# A nanobody against the Actinomycetes mini-circle protein

The surface this nanobody covers on the mini-circle protein of Actinomycetes is built from helices and adjoining loops. It mixes aliphatic and aromatic side chains with acidic and basic ones.

Target sequence: MHRREDRPVNELENLRRWLDDLRATVERKADGLTAEQLAARSTPPSSLSILGLVRHLAQMEHYWFVLTLSRADEPQLYVADGDWDAQFRDAVADQAVVDEAFETWRAVRVRADAVLDRLEPGDLEFVWDADDRTGSVRGALTQVLYEYARHAGHLDLLREAIDGQTGE

Starting nanobody: QVQLVESGGGVVQPGRSLRLSCAASGFTFIRSNSGWYRQAPGKQRELVASIFVALDTTNYADSVKGRFTISRDNSKNTMYLQMNSLKPEDTAVYYCATQLSVGGSSEYYWGQGTQVTVSS

A model of the two together, with the target as the first chain:
């Protein structure tokens, strides 16, 4: 914490630090769990699972940073033809599914960082759709932070229900 | 010192084409996010097309997609808007604009505008 917090930061750097902190939280909340625990819907009647949320967060980083900001001509990761439920429905207790989800999520983070590394602080003001609050660079980045922060709270409860871990 | 000058507007019939130009001085289009905006009588100014230089992407309003093309010629420091299949609804004053960082904050700079009128 000494290196980056020794100096005043600009808004872009601050938002990226929050993103990195939240990504690390997701790693910690998933660490040391079996495939069955990761896929467990441990807070009924909710269909949320830690594995499903990892898939969803990979989808969100991909959609906003890779597809929307960088305009990559690629398919969605876990959503096809508007079926958003598939992110969670297909998060099953199978080690191959778990390995694929974390590999994909970590790869998307690398791709997202490559996009964000090209931005200057002033680019946060760039707008491509003034009628949409997520139609700007700031809006897209804030939306991903919103997704992470909201679902970090869900992860806290899911993890606690599995093995009693709290904190973070 | 920053100056943008639009040209190429006029009165045309529906279905015809126009090409707008924006000549710049005091900055370069290759290094600044820039775009075309329009304002019709009684309406708010709206984005028509833009270039995001950091990622080398272009954006278009839904109402002009497939008909309008934004481009630039960096050797002439000039930005263009090719407007094909013009409709009466495209009638507006068209402005070019650029985003520049001044004193750590980002501000938009605007040209004076050029009138485009599409009518029979």
């Amino acid at each position: 914490m000494h290196r980056r917090e020794d100096r005043p930061v600009n808004e872009l750097e601050n938002l990226r630090r929050w993103l990195d902190d939240l990504r690390a939280t997701v790693e910690r909340k998933a660490d040391g769990l079996t495939a069955e625990q990761l896929a467990a819907r441990s807070t009924p009647p909710s269909s949320l699972s830690i594995l499903g949320l990892v898939r969803h967060l990979a989808q969100m980083e991909h959609y906003w940073f890779v597809l929307t900001l960088s305009r990559a001509d690629e398919p969605q990761l876990y959503v096809a033809d508007g079926d958003w439920d598939a992110q969670f429905r297909d998060a099953v207790a199978d080690q191959a599914v778990v390995d694929e989800a974390f590999e994909t999520w970590r790869a998307v983070r690398v791709r997202a960082d490559a996009v964000l590394d090209r931005l200057e602080p002033g680019d946060l003001e760039f707008v491509w759709d003034a009628d949409d609050r997520t139609g700007s660079v700031r809006g897209a980045l804030t939306q991903v932070l919103y997704e992470y922060a909201r679902h970090a709270g869900h992860l806290d409860l899911l993890r606690e229900a599995i093995d009693g871990q709290t904190g973070e | 010192q920053v100056q943008l000058v639009e040209s190429g507007g006029g009165v045309v019939q529906p279905g015809r084409s126009l090409r707008l130009s924006c000549a710049a001085s005091g900055f370069t289009f290759i290094r600044s996010n820039s775009g075309w905006y329009r304002q019709a009588p009684g309406k708010q100014r709206e984005l028509v097309a833009s270039i995001f230089v950091a990622l080398d992407t272009t954006n278009y309003a839904d109402s002009v997609k497939g008909r309008f093309t934004i481009s630039r010629d960096n050797s002439k420091n000039t930005m263009y808007l090719q407007m094909n299949s013009l409709k009466p609804e495209d009638t507006a004053v068209y402005y070019c604009a650029t985003q520049l960082s001044v004193g750590g904050s980002s501000e938009y700079y605007w040209g004076q505008g050029t009138q485009v009128t599409v009518s029979s």

All structures and effects on binding described here are a prediction model's estimates, not measurements. Residues are numbered sequentially along each chain, without an antibody numbering scheme.

In the starting design, which is the first baseline, CDR2 meets the target around L69, R71 and V115 to W128. The binder's N33, in CDR1, hydrogen-bonds to target D123, while framework L47 rests on target W128 and S106 of CDR3 lies against target E125.

## T57V

The T57V substitution is predicted to be about neutral for affinity, so it is not kept. This CDR2 threonine lies against target R71, and the similarly shaped valine holds that contact while adding S70. The hydroxyl appears dispensable.

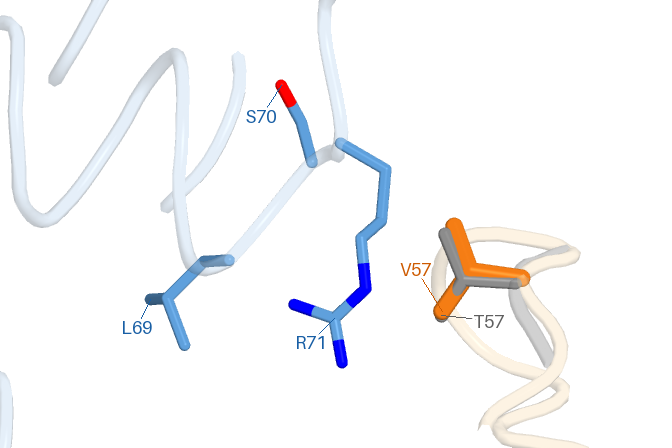
T57V beside target L69, S70 and R71, with the old side chain gray, the new one orange and target residues blue. Throughout, dashed lines are the polar contacts of just the one model drawn; the text goes by what most predictions agree on, which may be fewer bonds.

## Q99H

With Q99H, predicted affinity stays put, and so does the baseline. The CDR3 glutamine only grazes target E125 and F126. Histidine settles against E125, but binder S106 loses its contact with that residue, and the two changes may cancel.

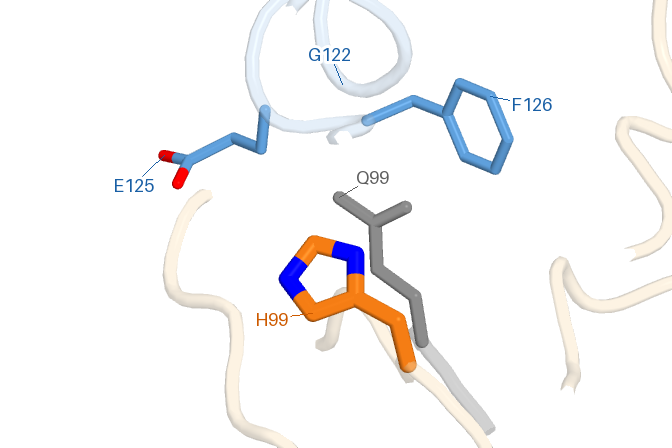
Q99H with target G122, E125 and F126.

## S50V and Q99D

S50V in CDR2, together with Q99D in CDR3, greatly weakens predicted binding. Serine had rested on target F126 and glutamine had brushed E125 and F126, but this candidate has no reliable bound arrangement. Aspartate may be repelled by E125, although its effect cannot be separated from the valine's.

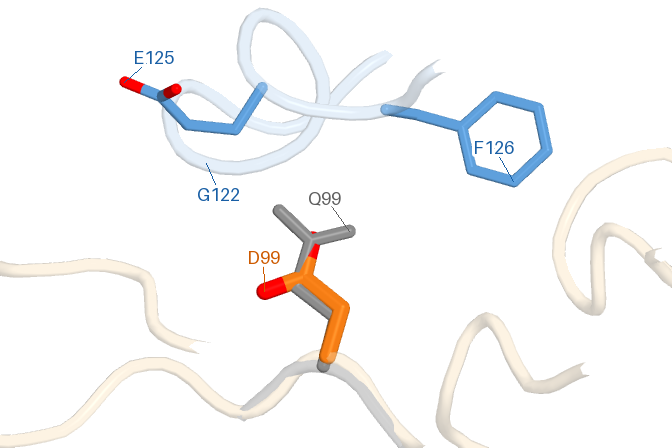
Q99D, laid onto the baseline pose, with target G122, E125 and F126.

## L55Y

The candidate containing L55Y is predicted to bind more loosely. The CDR2 leucine nestles among target L69, V115, R118 and L119, all in helices. With tyrosine the binder cannot be placed with confidence, perhaps because a long ring with a polar tip suits this largely aliphatic patch poorly.

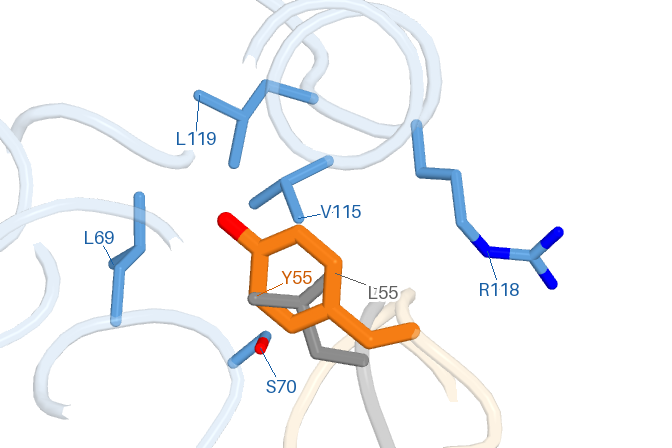
L55Y among target L69, V115, R118 and L119.

## Q99Y and Y108K

Where Q99Y and Y108K are made, computed affinity slips. The original CDR3 residues lightly touch the target, Q99 at E125 and F126, and Y108 at V127. The new contacts are uncertain, so either the added bulk or the exchange of a ring for a charge could be responsible.

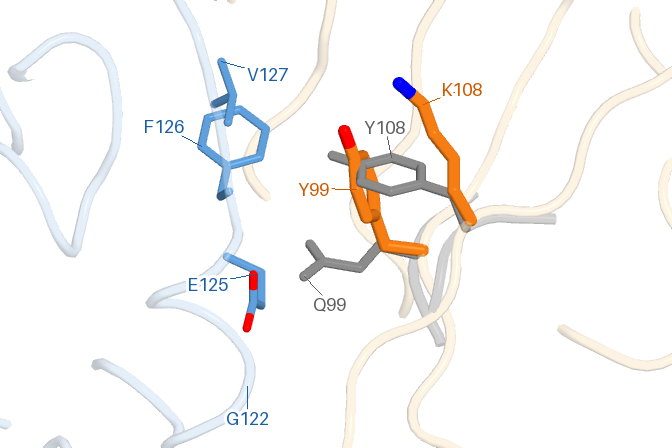
Q99Y and Y108K near target E125, F126 and V127.

## F52W

The F52W substitution reduces predicted affinity. This CDR2 phenylalanine sits among target L119, D123, F126 and V137, whereas tryptophan yields no dependable pose. The larger ring system probably exceeds the available space.

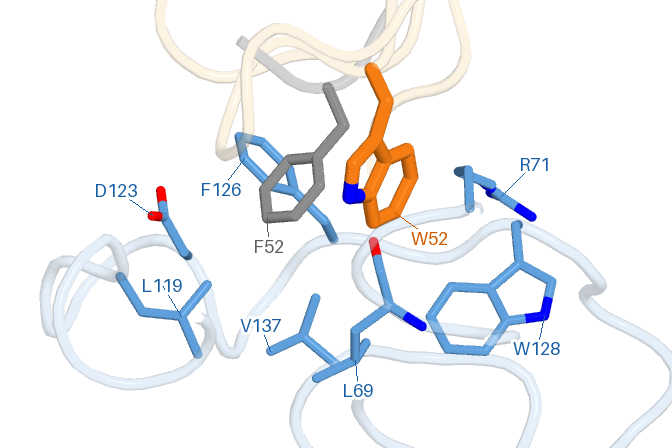
F52W with target L119, D123, F126 and V137.

## A54Q and L55D

With A54Q and L55D in CDR2, affinity is expected to fall sharply. In the baseline, A54 touches target L119 and makes a backbone hydrogen bond to R118, while L55 covers the aliphatic patch. No convincing complex emerges for the candidate. Burying aspartate's charge would be costly, but the larger glutamine may also interfere.

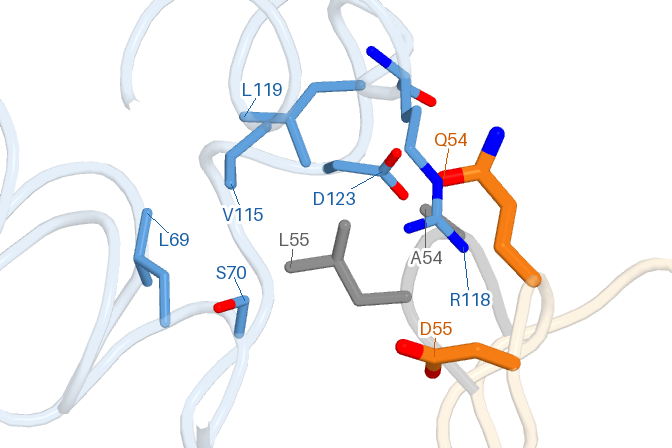
A54Q and L55D, laid onto the baseline pose, with target L69, V115, R118 and L119.

## Q99L

Q99L in CDR3 strengthens predicted binding and enters the baseline. Leucine lies against target E125 and F126, which glutamine only skimmed, and binder Y108 gains a hydrogen bond to the backbone of target V127. A compact nonpolar side chain plausibly complements the F126 ring and the methylene groups of E125.

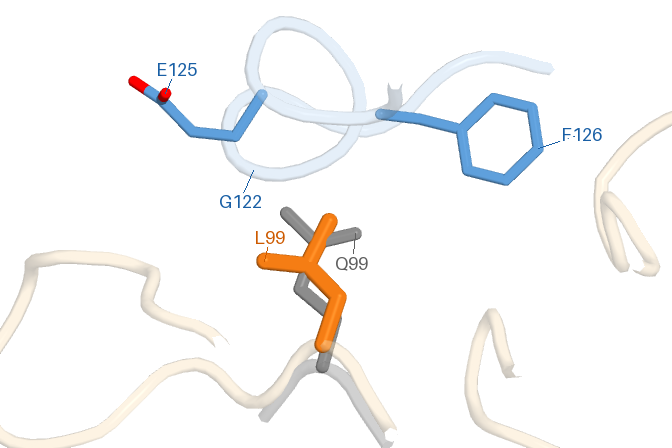
Q99L with target G122, E125 and F126.

## A54S

The candidate adding A54S is modelled to bind more tightly, and the mutation is carried forward. In the Q99L baseline, alanine makes only glancing contact with target R118, L119 and D123. Serine hydrogen-bonds to D123, and binder S106 gains a hydrogen bond to the backbone of target G122. The hydroxyl seems to give the carboxylate a partner at little cost in space.

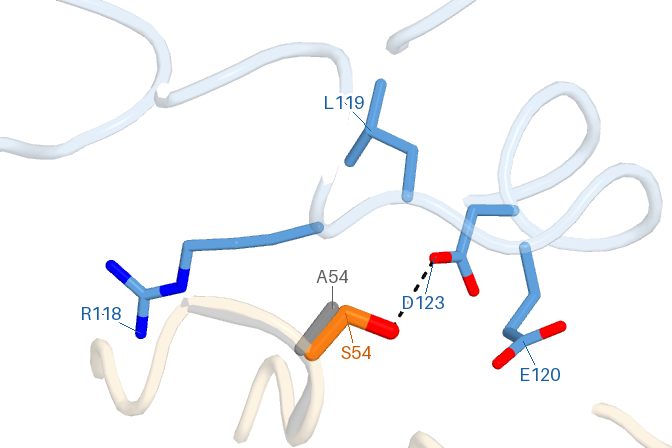
A54S near target R118, L119, E120 and D123.

## I30E and G104D

Where I30E and G104D are made, predicted affinity climbs, and both join the baseline. Neither position, in CDR1 and CDR3 respectively, contacts the target steadily before or after. Binder S105 gains a hydrogen bond to target E125, so replacing a flexible glycine may steady the loop, but neither mutation can be credited alone.

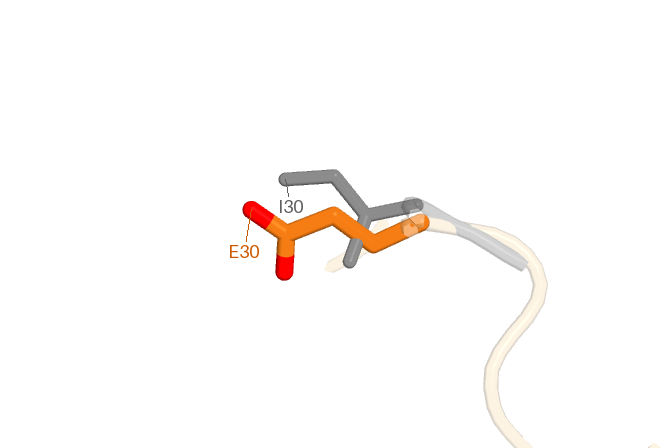
I30E, with no target residue close enough to draw.

## F52I and L55Y

The F52I and L55Y substitutions together greatly reduce predicted affinity. Both original side chains meet target L119, with F52 extending to F126 and V137, and L55 to L69 and V115. The candidate's placement is unresolved. L55Y was unfavorable alone in the starting design, and a β-branched isoleucine may compound the misfit.

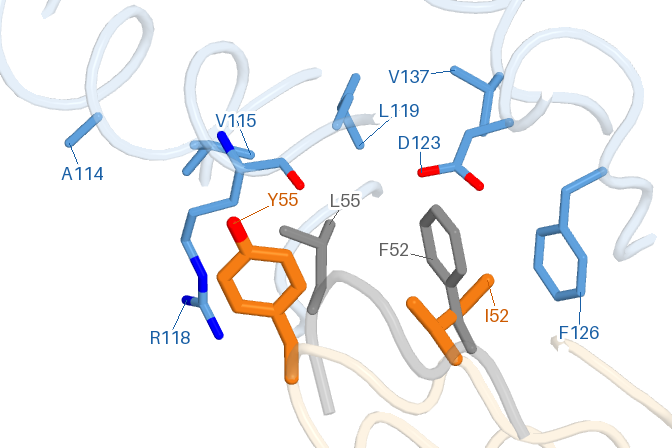
F52I and L55Y, laid onto the baseline pose, with target V115, L119, F126 and V137.

## F52L

With F52L, affinity is expected to remain about level, so the baseline keeps phenylalanine. Leucine retains target D123 and F126 but gives up L119 and V137. Elsewhere, binder S54 gains a backbone hydrogen bond to target R118, and S106 loses its packing against target G122. A smaller hydrophobic residue apparently can suffice here.

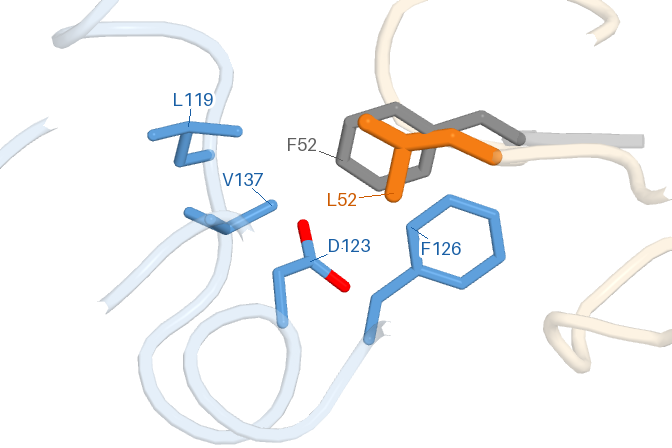
F52L with target L119, D123, F126 and V137.

## I51L and L55T

I51L and L55T, both in CDR2, severely weaken predicted binding and leave no trustworthy pose. I51 had scarcely reached target F126, whereas L55 had engaged L69, V115, R118 and L119. The shorter, more polar threonine is therefore the likelier cause, though it is not tested alone.

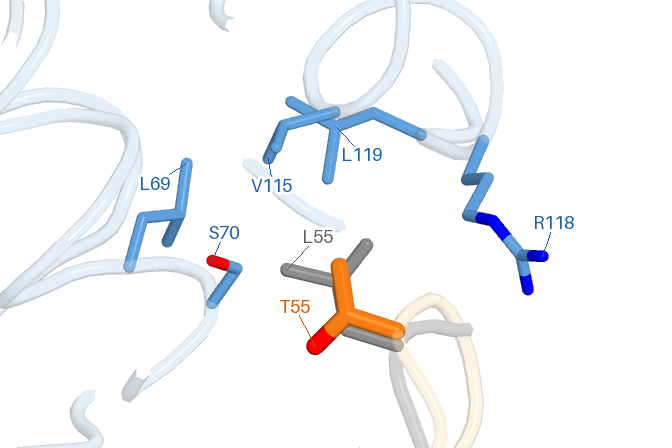
L55T among target L69, V115, R118 and L119.

## Y108W

The candidate containing Y108W is computed to bind less tightly. Tyrosine rests on target V127 and hydrogen-bonds to its backbone, while tryptophan lies against F126 instead. The new aromatic contact apparently fails to repay what is lost at V127.

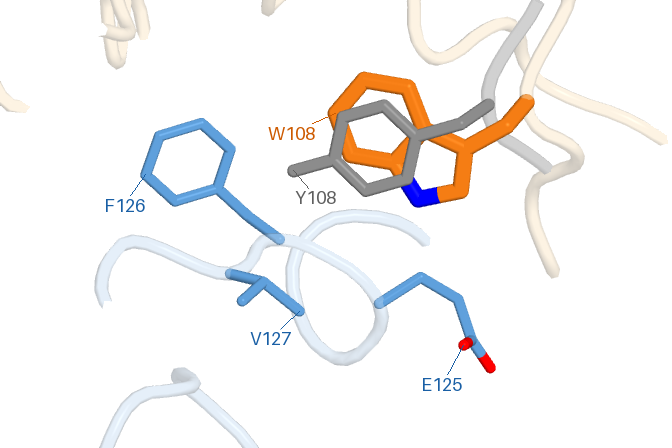
Y108W with target E125, F126 and V127.

## L99F

Where L99F is made, predicted affinity drops steeply. Phenylalanine keeps leucine's contact with target E125 but loses F126. Binder S105 also loses its hydrogen bond to E125, and S106 both its bond and its packing with target G122. The rigid ring may push CDR3 out of position.

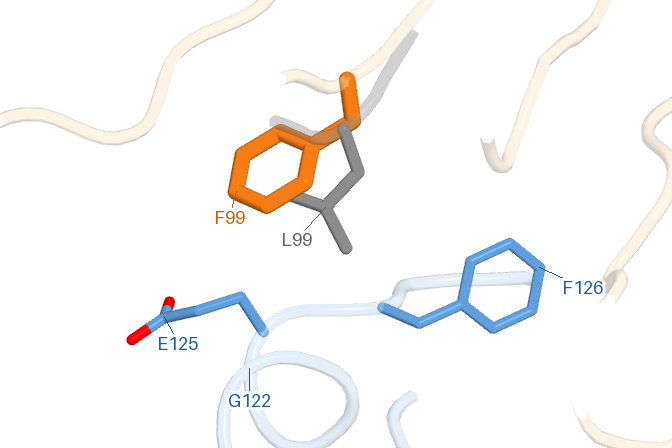
L99F with target G122, E125 and F126.

## I51M and Y108H

The I51M and Y108H substitutions lower predicted affinity. Methionine, like isoleucine, only brushes target F126. Histidine makes no lasting contact, forfeiting tyrosine's packing and hydrogen bond at target V127. That loss echoes Y108W, although a contribution from I51M cannot be excluded.

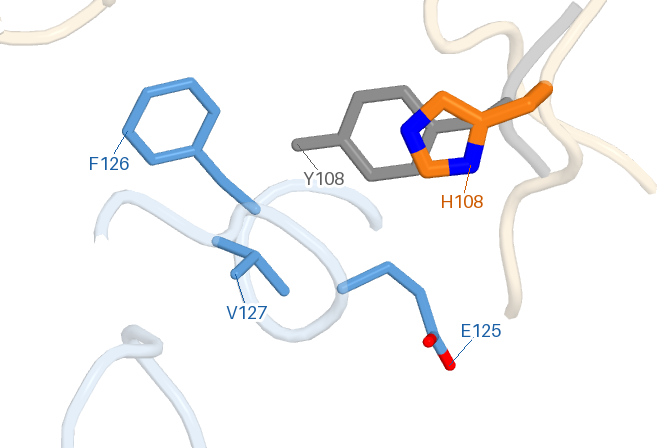
Y108H with target E125, F126 and V127.

## S106A

With S106A, affinity is expected to increase, and the mutation is kept. Alanine still lies against target G122 and E125, though serine's hydrogen bond to the G122 backbone is gone. Binder D104 now reaches target N10. Perhaps that bond did not repay the cost of stripping water from the hydroxyl, or the smaller residue lets CDR3 settle closer.

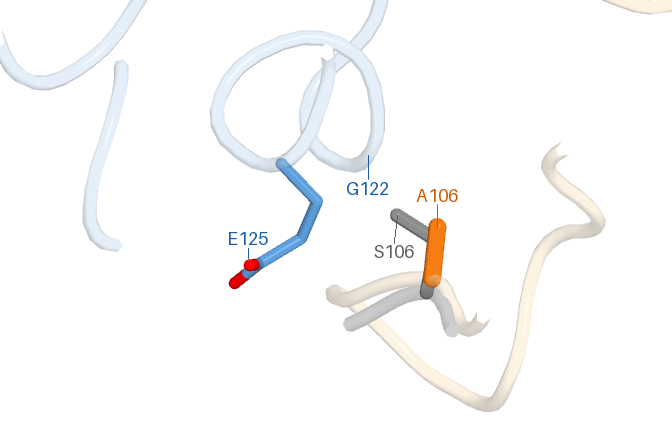
S106A beside target G122 and E125.

## The final design and the target's preferences

The best design carries I30E, A54S, Q99L, G104D and S106A. It is predicted to bind far better than the starting nanobody, and its interface is modelled with confidence.

Final sequence: QVQLVESGGGVVQPGRSLRLSCAASGFTFERSNSGWYRQAPGKQRELVASIFVSLDTTNYADSVKGRFTISRDNSKNTMYLQMNSLKPEDTAVYYCATLLSVGDSAEYYWGQGTQVTVSS

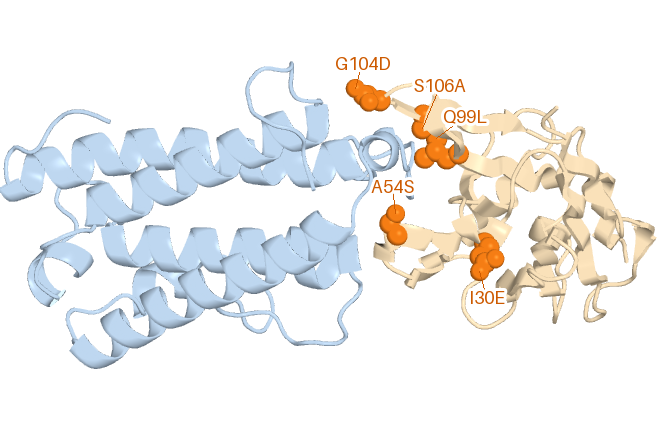
The final complex, with the target pale blue, the binder pale orange and side chains that differ from the start as orange spheres.

The predictions favor hydrophobic side chains of moderate size at the center of the interface. Binder position 55 does best with leucine, against target L69, V115, R118 and L119. Position 52 accepts phenylalanine or leucine beside target D123 and F126, and position 99 prefers leucine against target E125 and F126.

Around this center they favor well-placed hydrogen bonds: binder S54 to target D123, S105 to target E125, and Y108 to the backbone of target V127. At position 106, however, alanine fares better than a hydrogen-bonding serine. Binder N33, L47 and N59 also hold the interface but are never varied, and E30 and D104 are supported only as a pair.

The predictions chiefly disfavor extra aromatic bulk, as in binder W52, Y55, F99 and W108. Small polar or acidic residues at 55 and aspartate at 99 also look best avoided, though that evidence comes only from paired mutations.